# Fitting a minibinder to pyruvate carboxylase subunit B

On this face of pyruvate carboxylase subunit B from Ignavibacterium, greasy methionines, prolines and isoleucines lie among charged side chains and exposed strand edges. A binder has to cover the nonpolar patches while finding partners for the polar groups it buries.

Target sequence: MNDFVSRIDDKKYSIRFLDDSRLILNGNEYRYSIKKLSSDNYVLTIKDKSFLCTVIENRNSSNEILINGNLQKVIAHTLIADKAEELLKSQSQFHSSGMIVKAPMPGLILKIKKQNGDFVERGETVMILEAMKMENEIRAPISGTLTLNSIKEGTSVEKNTKLFEIK

Starting binder, 66 residues: VFRLRISFRFGDRDRDFEFEIDDPVEAFVDFWIDDNGDVNFIIIYVDEDGRANAWTFTQRPRRRRR

The structures and binding effects here come from computation, not measurement. Each trial mutates the binder, starting from the best design so far, and is compared with that design.

## 1. What does removing a charge at position 30 do?

The mutation is aspartate 30 to asparagine. Asp30, in the binder's third strand, rests against the target's Met1 and Ile80.

Prediction: The design is more likely to bind, by the model, and becomes the best design so far. Asn30 keeps only Ile80. Elsewhere, the binder's fifth strand gains contacts with the target's His95, Gln91 and Ala103, while contacts with its Arg139 are lost. The benefit may come from this reseating, since the local contacts don't explain it.

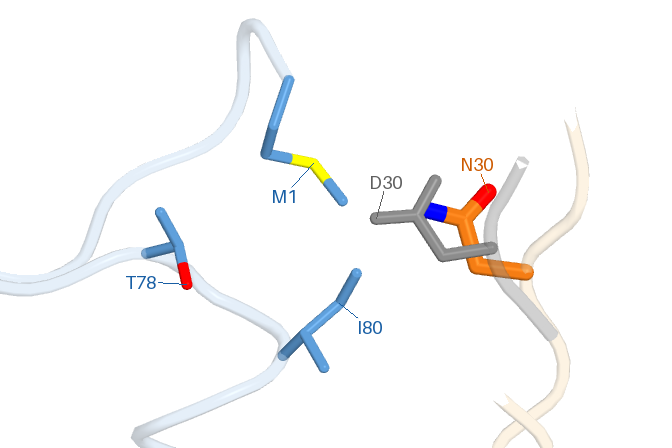
Aspartate 30 to asparagine near target Met1, Thr78 and Ile80, with the old side chain gray, the new one orange and the target's residues blue. Each close-up shows one of several predicted models, with close polar atoms joined by dashes; the text goes by what most predictions agree on, which may be fewer bonds.

## 2. How do a new arginine and a smaller ring fare?

The mutations are serine 7 to arginine and tryptophan 55 to tyrosine. Ser7 has no steady target contact. Trp55, in the fifth strand, lies against the target's Lys102 and Pro104 and hydrogen-bonds to its Asn160 and Ala103 backbone.

Prediction: This is a better predicted binder, and both mutations carry forward. Tyr55 packs against Ala103 instead of bonding to it and keeps the other contacts. A smaller ring with a polar tip may suit this spot, although Arg7, still out of contact, could contribute indirectly.

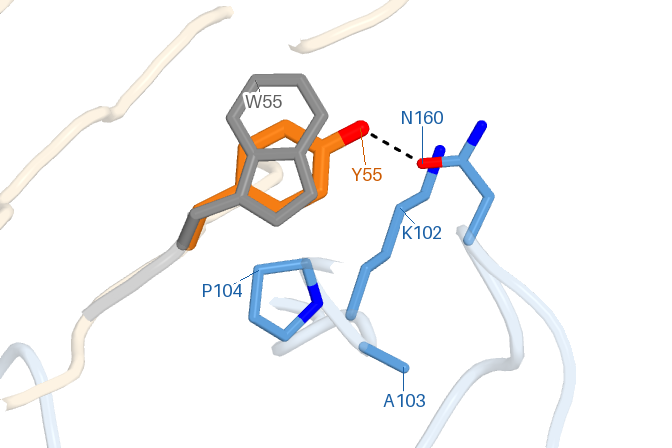
Tryptophan 55 to tyrosine beside target Lys102, Ala103, Pro104 and Asn160.

## 3. What happens when polar groups give way to nonpolar ones?

This trial changes arginine 9 to phenylalanine, tyrosine 55 to phenylalanine, threonine 56 to valine and glutamine 59 to methionine. Arg9 makes no steady contact. Tyr55, Thr56 and Gln59 hydrogen-bond to the target's Asn160, Arg139 backbone and Asn136, respectively.

Prediction: By the model, the variant is less likely to bind, so it is dropped. All these side-chain hydrogen bonds disappear, though Val56 keeps its backbone pairing with Arg139. Lost polar partners are a plausible cause, but no single mutation can be blamed.

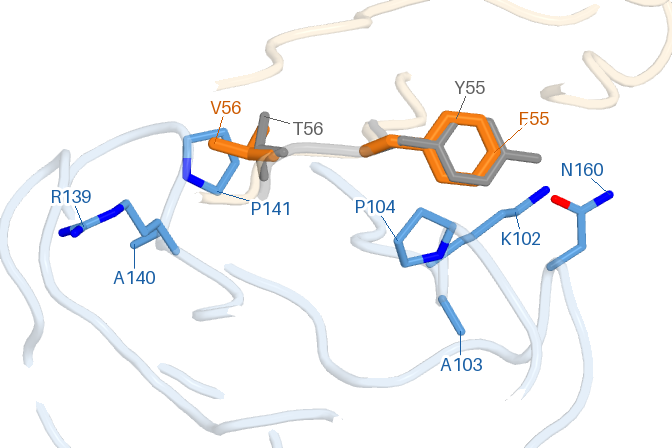
Threonine 56 to valine and tyrosine 55 to phenylalanine, with target Lys102, Pro104, Arg139, Pro141 and Asn160.

## 4. What follows from altering the third and fifth strands together?

The mutations are glutamate 26 to aspartate, phenylalanine 28 to arginine, alanine 52 to methionine and arginine 60 to proline. Glu26 and Phe28 touch the target's helix at Ile80, Lys83 and Leu87. Ala52 pairs with target Ile100, while Arg60 pairs with target Glu135 and forms salt bridges to Glu135 and Glu137.

Prediction: The result is a far poorer predicted binder and is discarded. The pose shifts, Asp26 and Arg28 lose the helix, and Pro60 only grazes Glu135. Met52 keeps its pairing. Proline has neither a backbone NH nor a positive charge, which probably compounds the loss of helix packing.

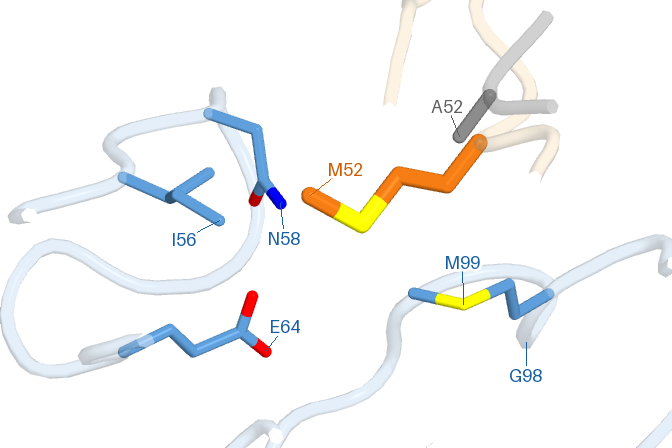
Alanine 52 to methionine, with the old binder overlaid on the new pose and target Ile56, Asn58, Glu64, Gly98 and Met99 drawn.

## 5. What do two glutamates and two aliphatic residues do?

Here the changes are aspartate 22 to glutamate, asparagine 30 to glutamate, valine 46 to leucine and threonine 56 to valine. Asp22 and Asn30 brush the target's Lys102 and Ile80, respectively. Val46 rests on target Leu87, and Thr56 bonds to target Arg139 and touches Pro141.

Prediction: The model makes this design more likely to bind, and it is the new best design so far. Glu30 packs against Ile80, and Val56 against both Arg139 and Pro141, while Glu22 and Leu46 touch only lightly. The binder's Glu20 gains a backbone hydrogen bond to target Asn160. Better packing may be responsible, but the credit is shared. Position 30 can evidently carry a negative charge.

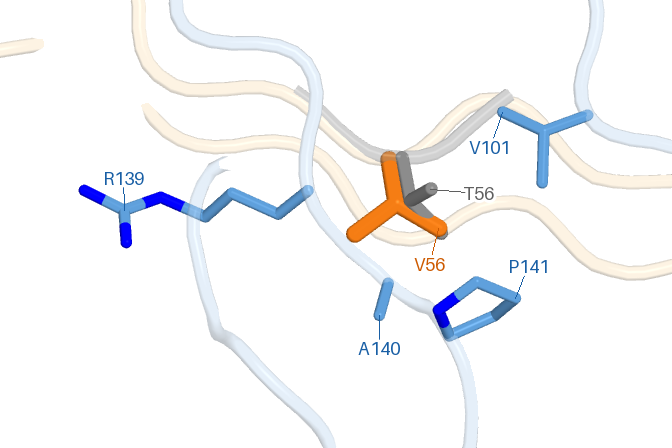
Threonine 56 to valine among target Val101, Arg139, Ala140 and Pro141.

## 6. Do changes in the first and fourth strands reach the interface?

The mutations are arginine 9 to tyrosine and valine 39 to glycine. Neither original residue touches the target steadily.

Prediction: This variant is a poorer predicted binder and is set aside. The new residues also make no contact, yet the binder's Glu18 and Glu20 lose their bonds to target Lys159 and Asn160. Glycine favors strands less than valine does and may loosen the fold.

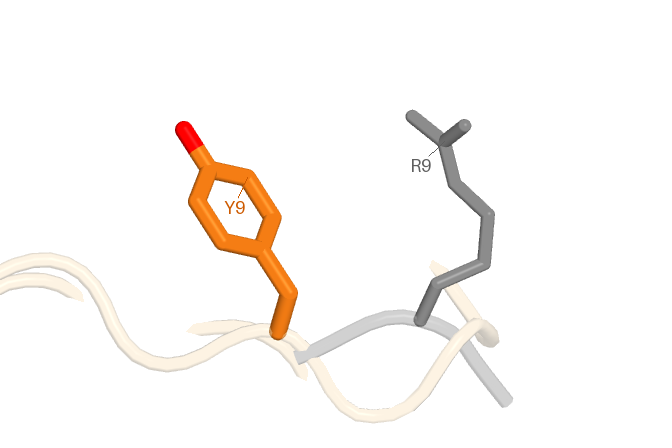
Arginine 9 to tyrosine, with the old binder overlaid on the new pose and no target residue close enough to draw.

## 7. How does methionine fare beside the target's methionines?

This trial pairs glutamine 59 to methionine with arginine 65 to histidine. Gln59 touches the target's Met134 and hydrogen-bonds to its Asn136. Arg65, in the tail, has no steady partner.

Prediction: Binding is less likely, by the model, and neither mutation is kept. Met59 reaches target Met132 and Met134 but gives up Asn136, while His65 stays free. The extra greasy contact apparently does not repay the lost hydrogen bond.

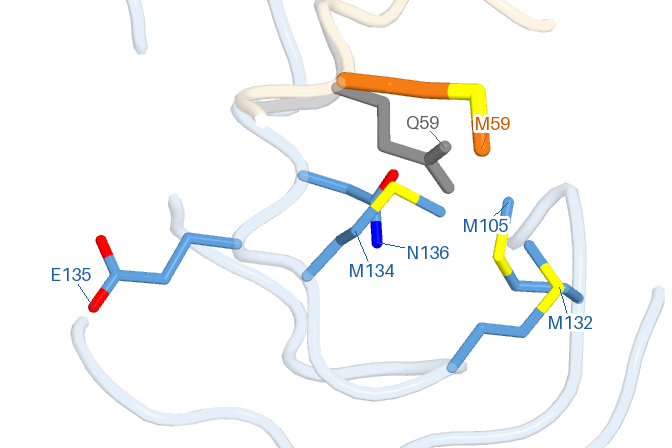
Glutamine 59 to methionine near target Met105, Met132, Met134 and Asn136.

## 8. What if the aromatic rings are redistributed?

The mutations are glutamate 26 to alanine, arginine 51 to phenylalanine, asparagine 53 to phenylalanine and phenylalanine 57 to asparagine. Glu26 touches target Leu87. Arg51 and Asn53 hydrogen-bond to target Ser97 and Lys102, respectively. Phe57 sits among the target's Pro104, Met105, Asn136 and Ile138.

Prediction: The design is far less likely to bind, by the model, and is dropped. It has no reliable placement on the target, so new contacts cannot be read. Taking a ring out of a largely nonpolar pocket while removing hydrogen-bonding groups is a plausible cause.

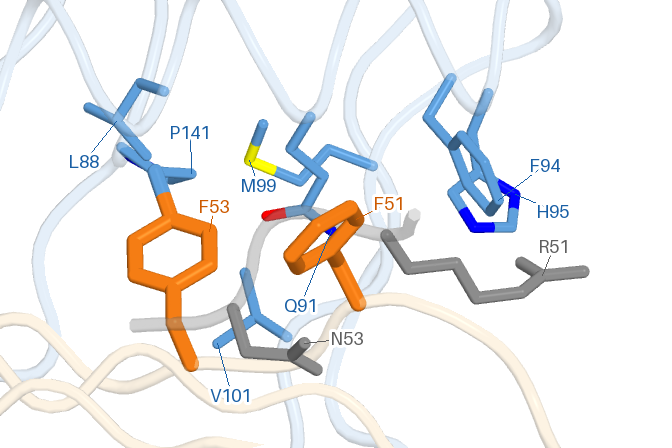
Asparagine 53 to phenylalanine and arginine 51 to phenylalanine, with target Gln91, Phe94, His95, Met99 and Val101.

## 9. What do changes at the interface's fringe do?

The mutations are glycine 11 to glutamate and arginine 15 to lysine. Gly11 sits in a loop without steady target contact, and Arg15 grazes target Met134.

Prediction: A poorer predicted binder results, and it is not kept. Lys15 brushes target Met132, and Glu11 touches nothing steadily. The binder's second strand loses contacts with target Met105, Lys159 and Asn160, perhaps because the loop leading into it changes shape.

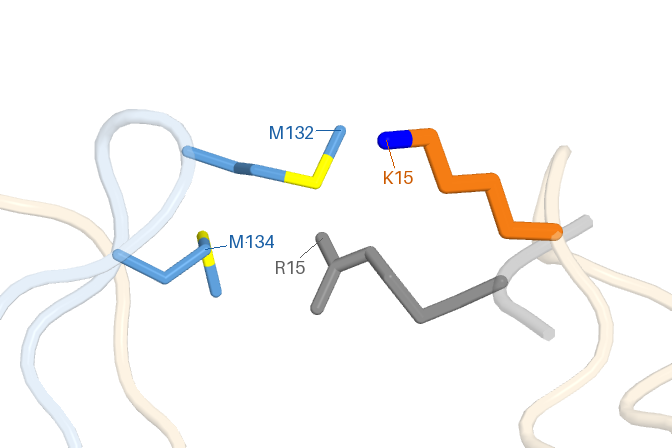
Arginine 15 to lysine near target Met132 and Met134.

## 10. Does the first strand need its arginines?

This trial changes arginine 5 to threonine and arginine 9 to tyrosine. Both arginines lack steady target contacts.

Prediction: The variant is about as likely to bind, by the model, so the best design so far stands. Both replacements stay clear of the target. Since Tyr9 is tolerated here, Gly39 becomes the likelier culprit in trial 6.

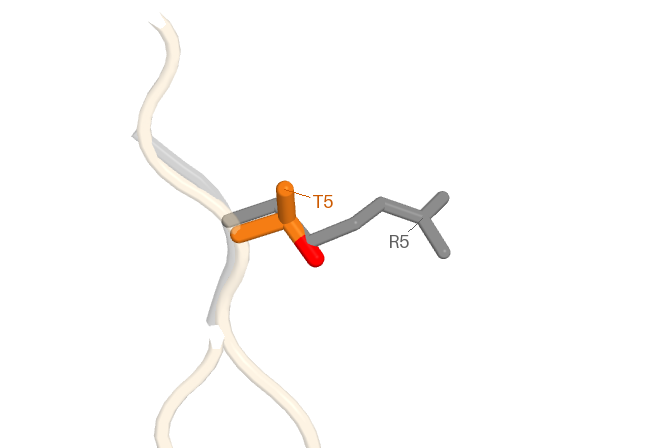
Arginine 5 to threonine, with no target residue near enough to show.

## 11. What about neighboring swaps in that strand?

The mutations are arginine 9 to tyrosine and phenylalanine 10 to isoleucine. Neither position has a steady partner on the target.

Prediction: This is an essentially unchanged predicted binder, and it is not adopted. Neither new residue makes contact, and both suit strands. The binder's Phe19 gains target Pro104, as in trial 10, with no evident benefit.

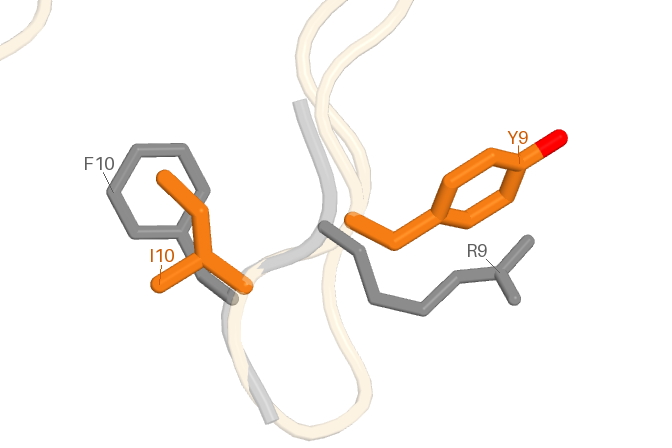
Arginine 9 to tyrosine and phenylalanine 10 to isoleucine, with no target residue in drawing range.

## 12. What does position 59 contribute by itself?

The only mutation is glutamine 59 to methionine. Gln59 lies against the target's Met134 and Asn136, hydrogen-bonding to the latter.

Prediction: On its own, it leaves the design less likely to bind, by the model, and is rejected. Met59 keeps only Met134, and the binder's Phe57 also loses Asn136. Glutamine probably fits because its stem can lie against methionine while its amide bonds to asparagine. This mutation may account for part of the losses in trials 3 and 7.

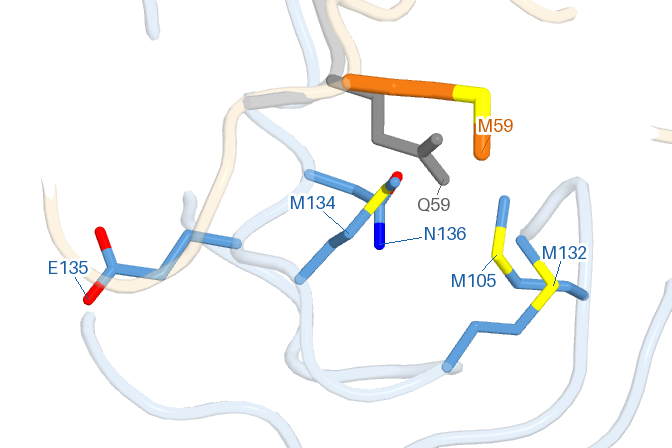
Glutamine 59 to methionine, with target Met132, Met134, Glu135 and Asn136.

## 13. What happens when one tyrosine goes and another arrives?

The mutations are tyrosine 45 to phenylalanine and aspartate 49 to tyrosine. Tyr45, in the fourth strand, hydrogen-bonds to target Lys102. Asp49, in the following loop, has a backbone hydrogen bond with target His95.

Prediction: The pair makes a poorer predicted binder and is left behind. Both bonds vanish, with Phe45 merely brushing target Leu87 and Tyr49 brushing His95. The missing hydroxyl, an altered loop or both could be responsible.

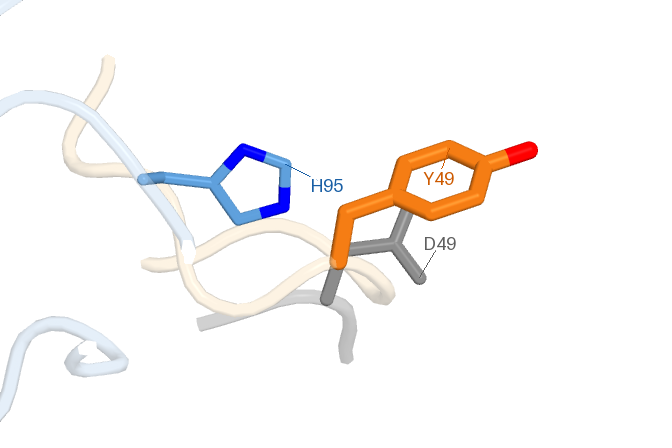
Aspartate 49 to tyrosine beside target His95.

## 14. How do an aspartate and a methionine combine?

This trial makes isoleucine 42 to aspartate and glutamine 59 to methionine. Ile42 rests on target Ile80, and Gln59 bonds to target Asn136.

Prediction: The model finds this design less likely to bind, and it is dropped. Asp42 still touches Ile80 and forms a salt bridge with target Arg139, but Met59 again loses Asn136. Because Met59 is unfavorable alone, the aspartate's own effect is unclear.

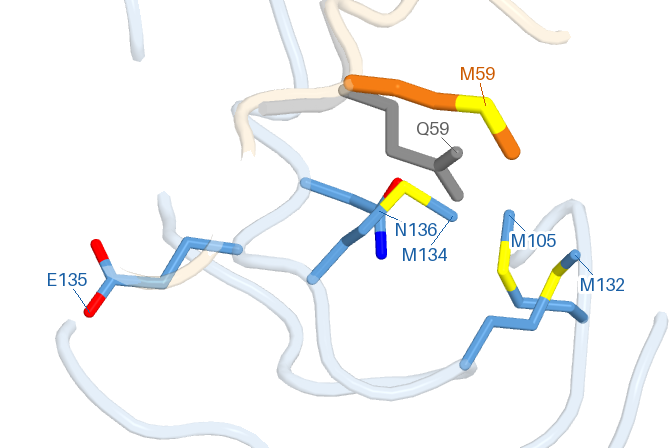
Glutamine 59 to methionine among target Met105, Met132, Met134 and Asn136.

## 15. What do leucines and a charge reversal do?

The mutations are phenylalanine 28 to tyrosine, glutamate 30 to lysine, tyrosine 55 to leucine and arginine 60 to leucine. Phe28 and Glu30 both touch target Ile80. Tyr55 bonds to target Asn160, and Arg60 forms salt bridges with target Glu135 and Glu137.

Prediction: This is a far poorer predicted binder, and none of it is kept. Tyr28 and Lys30 leave Ile80, and Leu55 loses Asn160 and target Ala103. Leu60 keeps its backbone pairing but cannot form salt bridges. Losses spread across the interface probably add up.

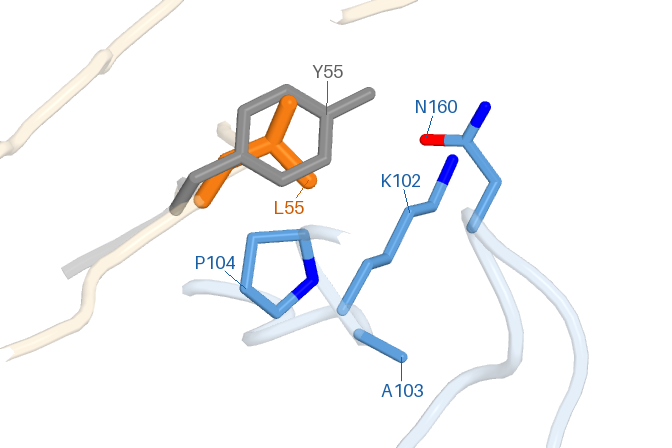
Tyrosine 55 to leucine beside target Lys102, Ala103, Pro104 and Asn160.

## 16. What does the loop glycine contribute by itself?

The single mutation is glycine 11 to glutamate, at a position with no steady target contact.

Prediction: The design is less likely to bind, by the model, so glycine stays. Glu11 makes no contact either, but the binder's Glu20 loses target Asn160 and its Arg60 loses the salt bridge to target Glu135. Glycine may allow a turn that glutamate strains, which would also help explain trial 9.

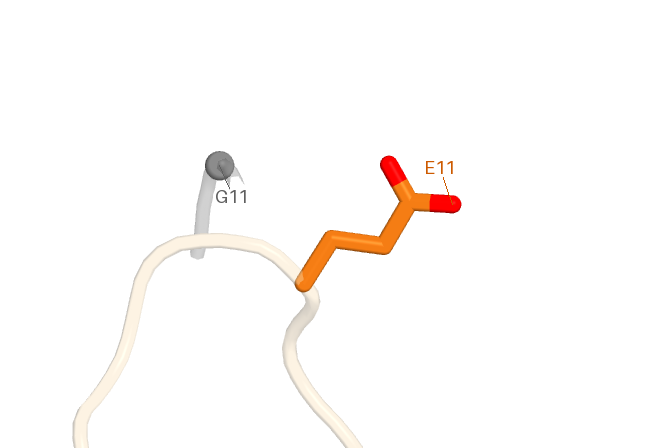
Glycine 11 to glutamate, with the old binder overlaid on the new pose and no target residue close enough to draw.

## 17. What follows from resizing several contact residues?

The mutations are phenylalanine 17 to leucine, glutamate 20 to aspartate, arginine 51 to tyrosine and valine 56 to leucine. On the target, Phe17 touches Met105, Glu20 bonds to Asn160, Arg51 bonds to Ser97, and Val56 lies against Arg139 and Pro141.

Prediction: By the model, binding is far less likely, and the variant is discarded. Leu17 only grazes Met105, and Tyr51 packs against the target without the Ser97 bond. Leu56 keeps the same partners, and Asp20 even adds a salt bridge to target Lys159. The contacts don't fully explain so large a drop.

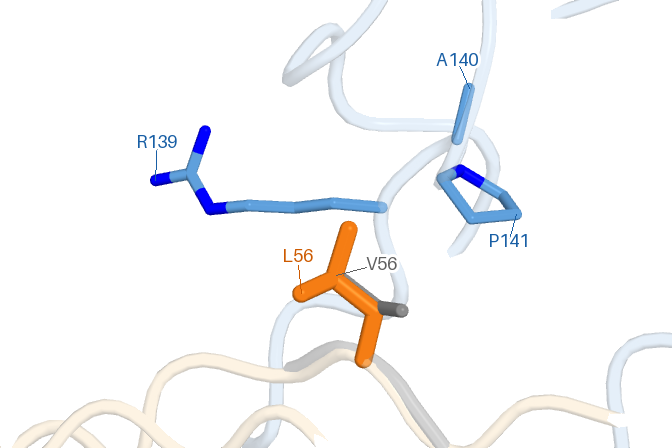
Valine 56 to leucine near target Arg139, Ala140 and Pro141.

## 18. How do a lysine, a serine and two tyrosines fare?

This trial changes glutamate 30 to lysine, asparagine 53 to serine, phenylalanine 57 to tyrosine and arginine 62 to tyrosine. Glu30 touches target Ile80, Asn53 bonds to target Lys102, and Phe57 fills the pocket by target Pro104. Arg62 forms a salt bridge with target Glu130 and pairs with the Lys133 backbone.

Prediction: The outcome is a poorer predicted binder, which is not kept. Lys30 and Tyr57 retain their partners, but Ser53 loses its hydrogen bond and Tyr62 merely rests on Lys133. Those polar losses are the likeliest explanation.

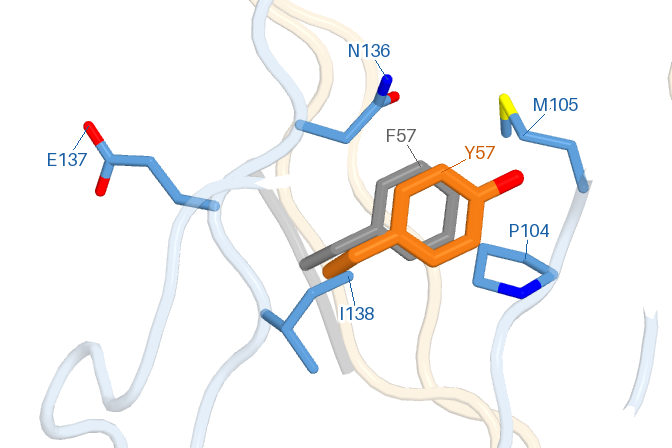
Phenylalanine 57 to tyrosine among target Pro104, Met105, Asn136 and Ile138.

## What this target wants from a binder

The best design overall comes from trial 5. It differs from the start at Arg7, Glu22, Glu30, Leu46, Tyr55 and Val56, and is a far better predicted binder, with a confidently modelled interface.

Final sequence: VFRLRIRFRFGDRDRDFEFEIEDPVEAFVEFWIDDNGDVNFIIIYLDEDGRANAYVFTQRPRRRRR

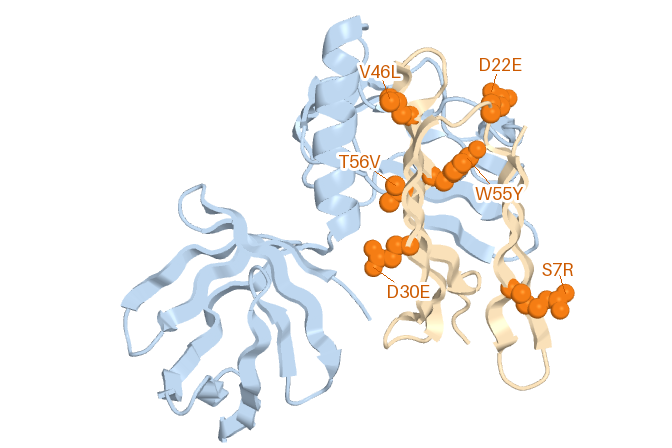
The whole final complex, with the target pale blue, the binder pale orange and side chains that differ from the start as orange spheres.

The predictions favor a binder whose fifth strand carries the interface. Its Ala52 and Ala54 pair with the backbone of target Ile100 and Lys102, and its Val56, Thr58, Arg60 and Arg62 continue along target Arg139, Glu137, Glu135 and Lys133.

The favored side chains are nonpolar where the target is: Phe28, Ile42 and Ile44 on its helix, Phe17 on its Met105, Val56 by its Pro141, and an aromatic ring at 57 by its Pro104 and Ile138. Around these, the predictions favor polar partners: Tyr45 and Asn53 for target Lys102, Arg51 for Ser97, Tyr55 for Asn160, Gln59 for Asn136, and arginines at 60 and 62 for the target's glutamates. Most of these preferences are inferred from grouped mutations, with Gln59 and the loop's Gly11 supported by single changes.

The predictions argue against trading hydrogen bonds or salt bridges for greasy contact, putting proline in the pairing strand, or assuming that a residue away from the target is free to change. Binder positions 5, 9 and 10 appear tolerant, but the loop glycine, and possibly Val39, are best left alone.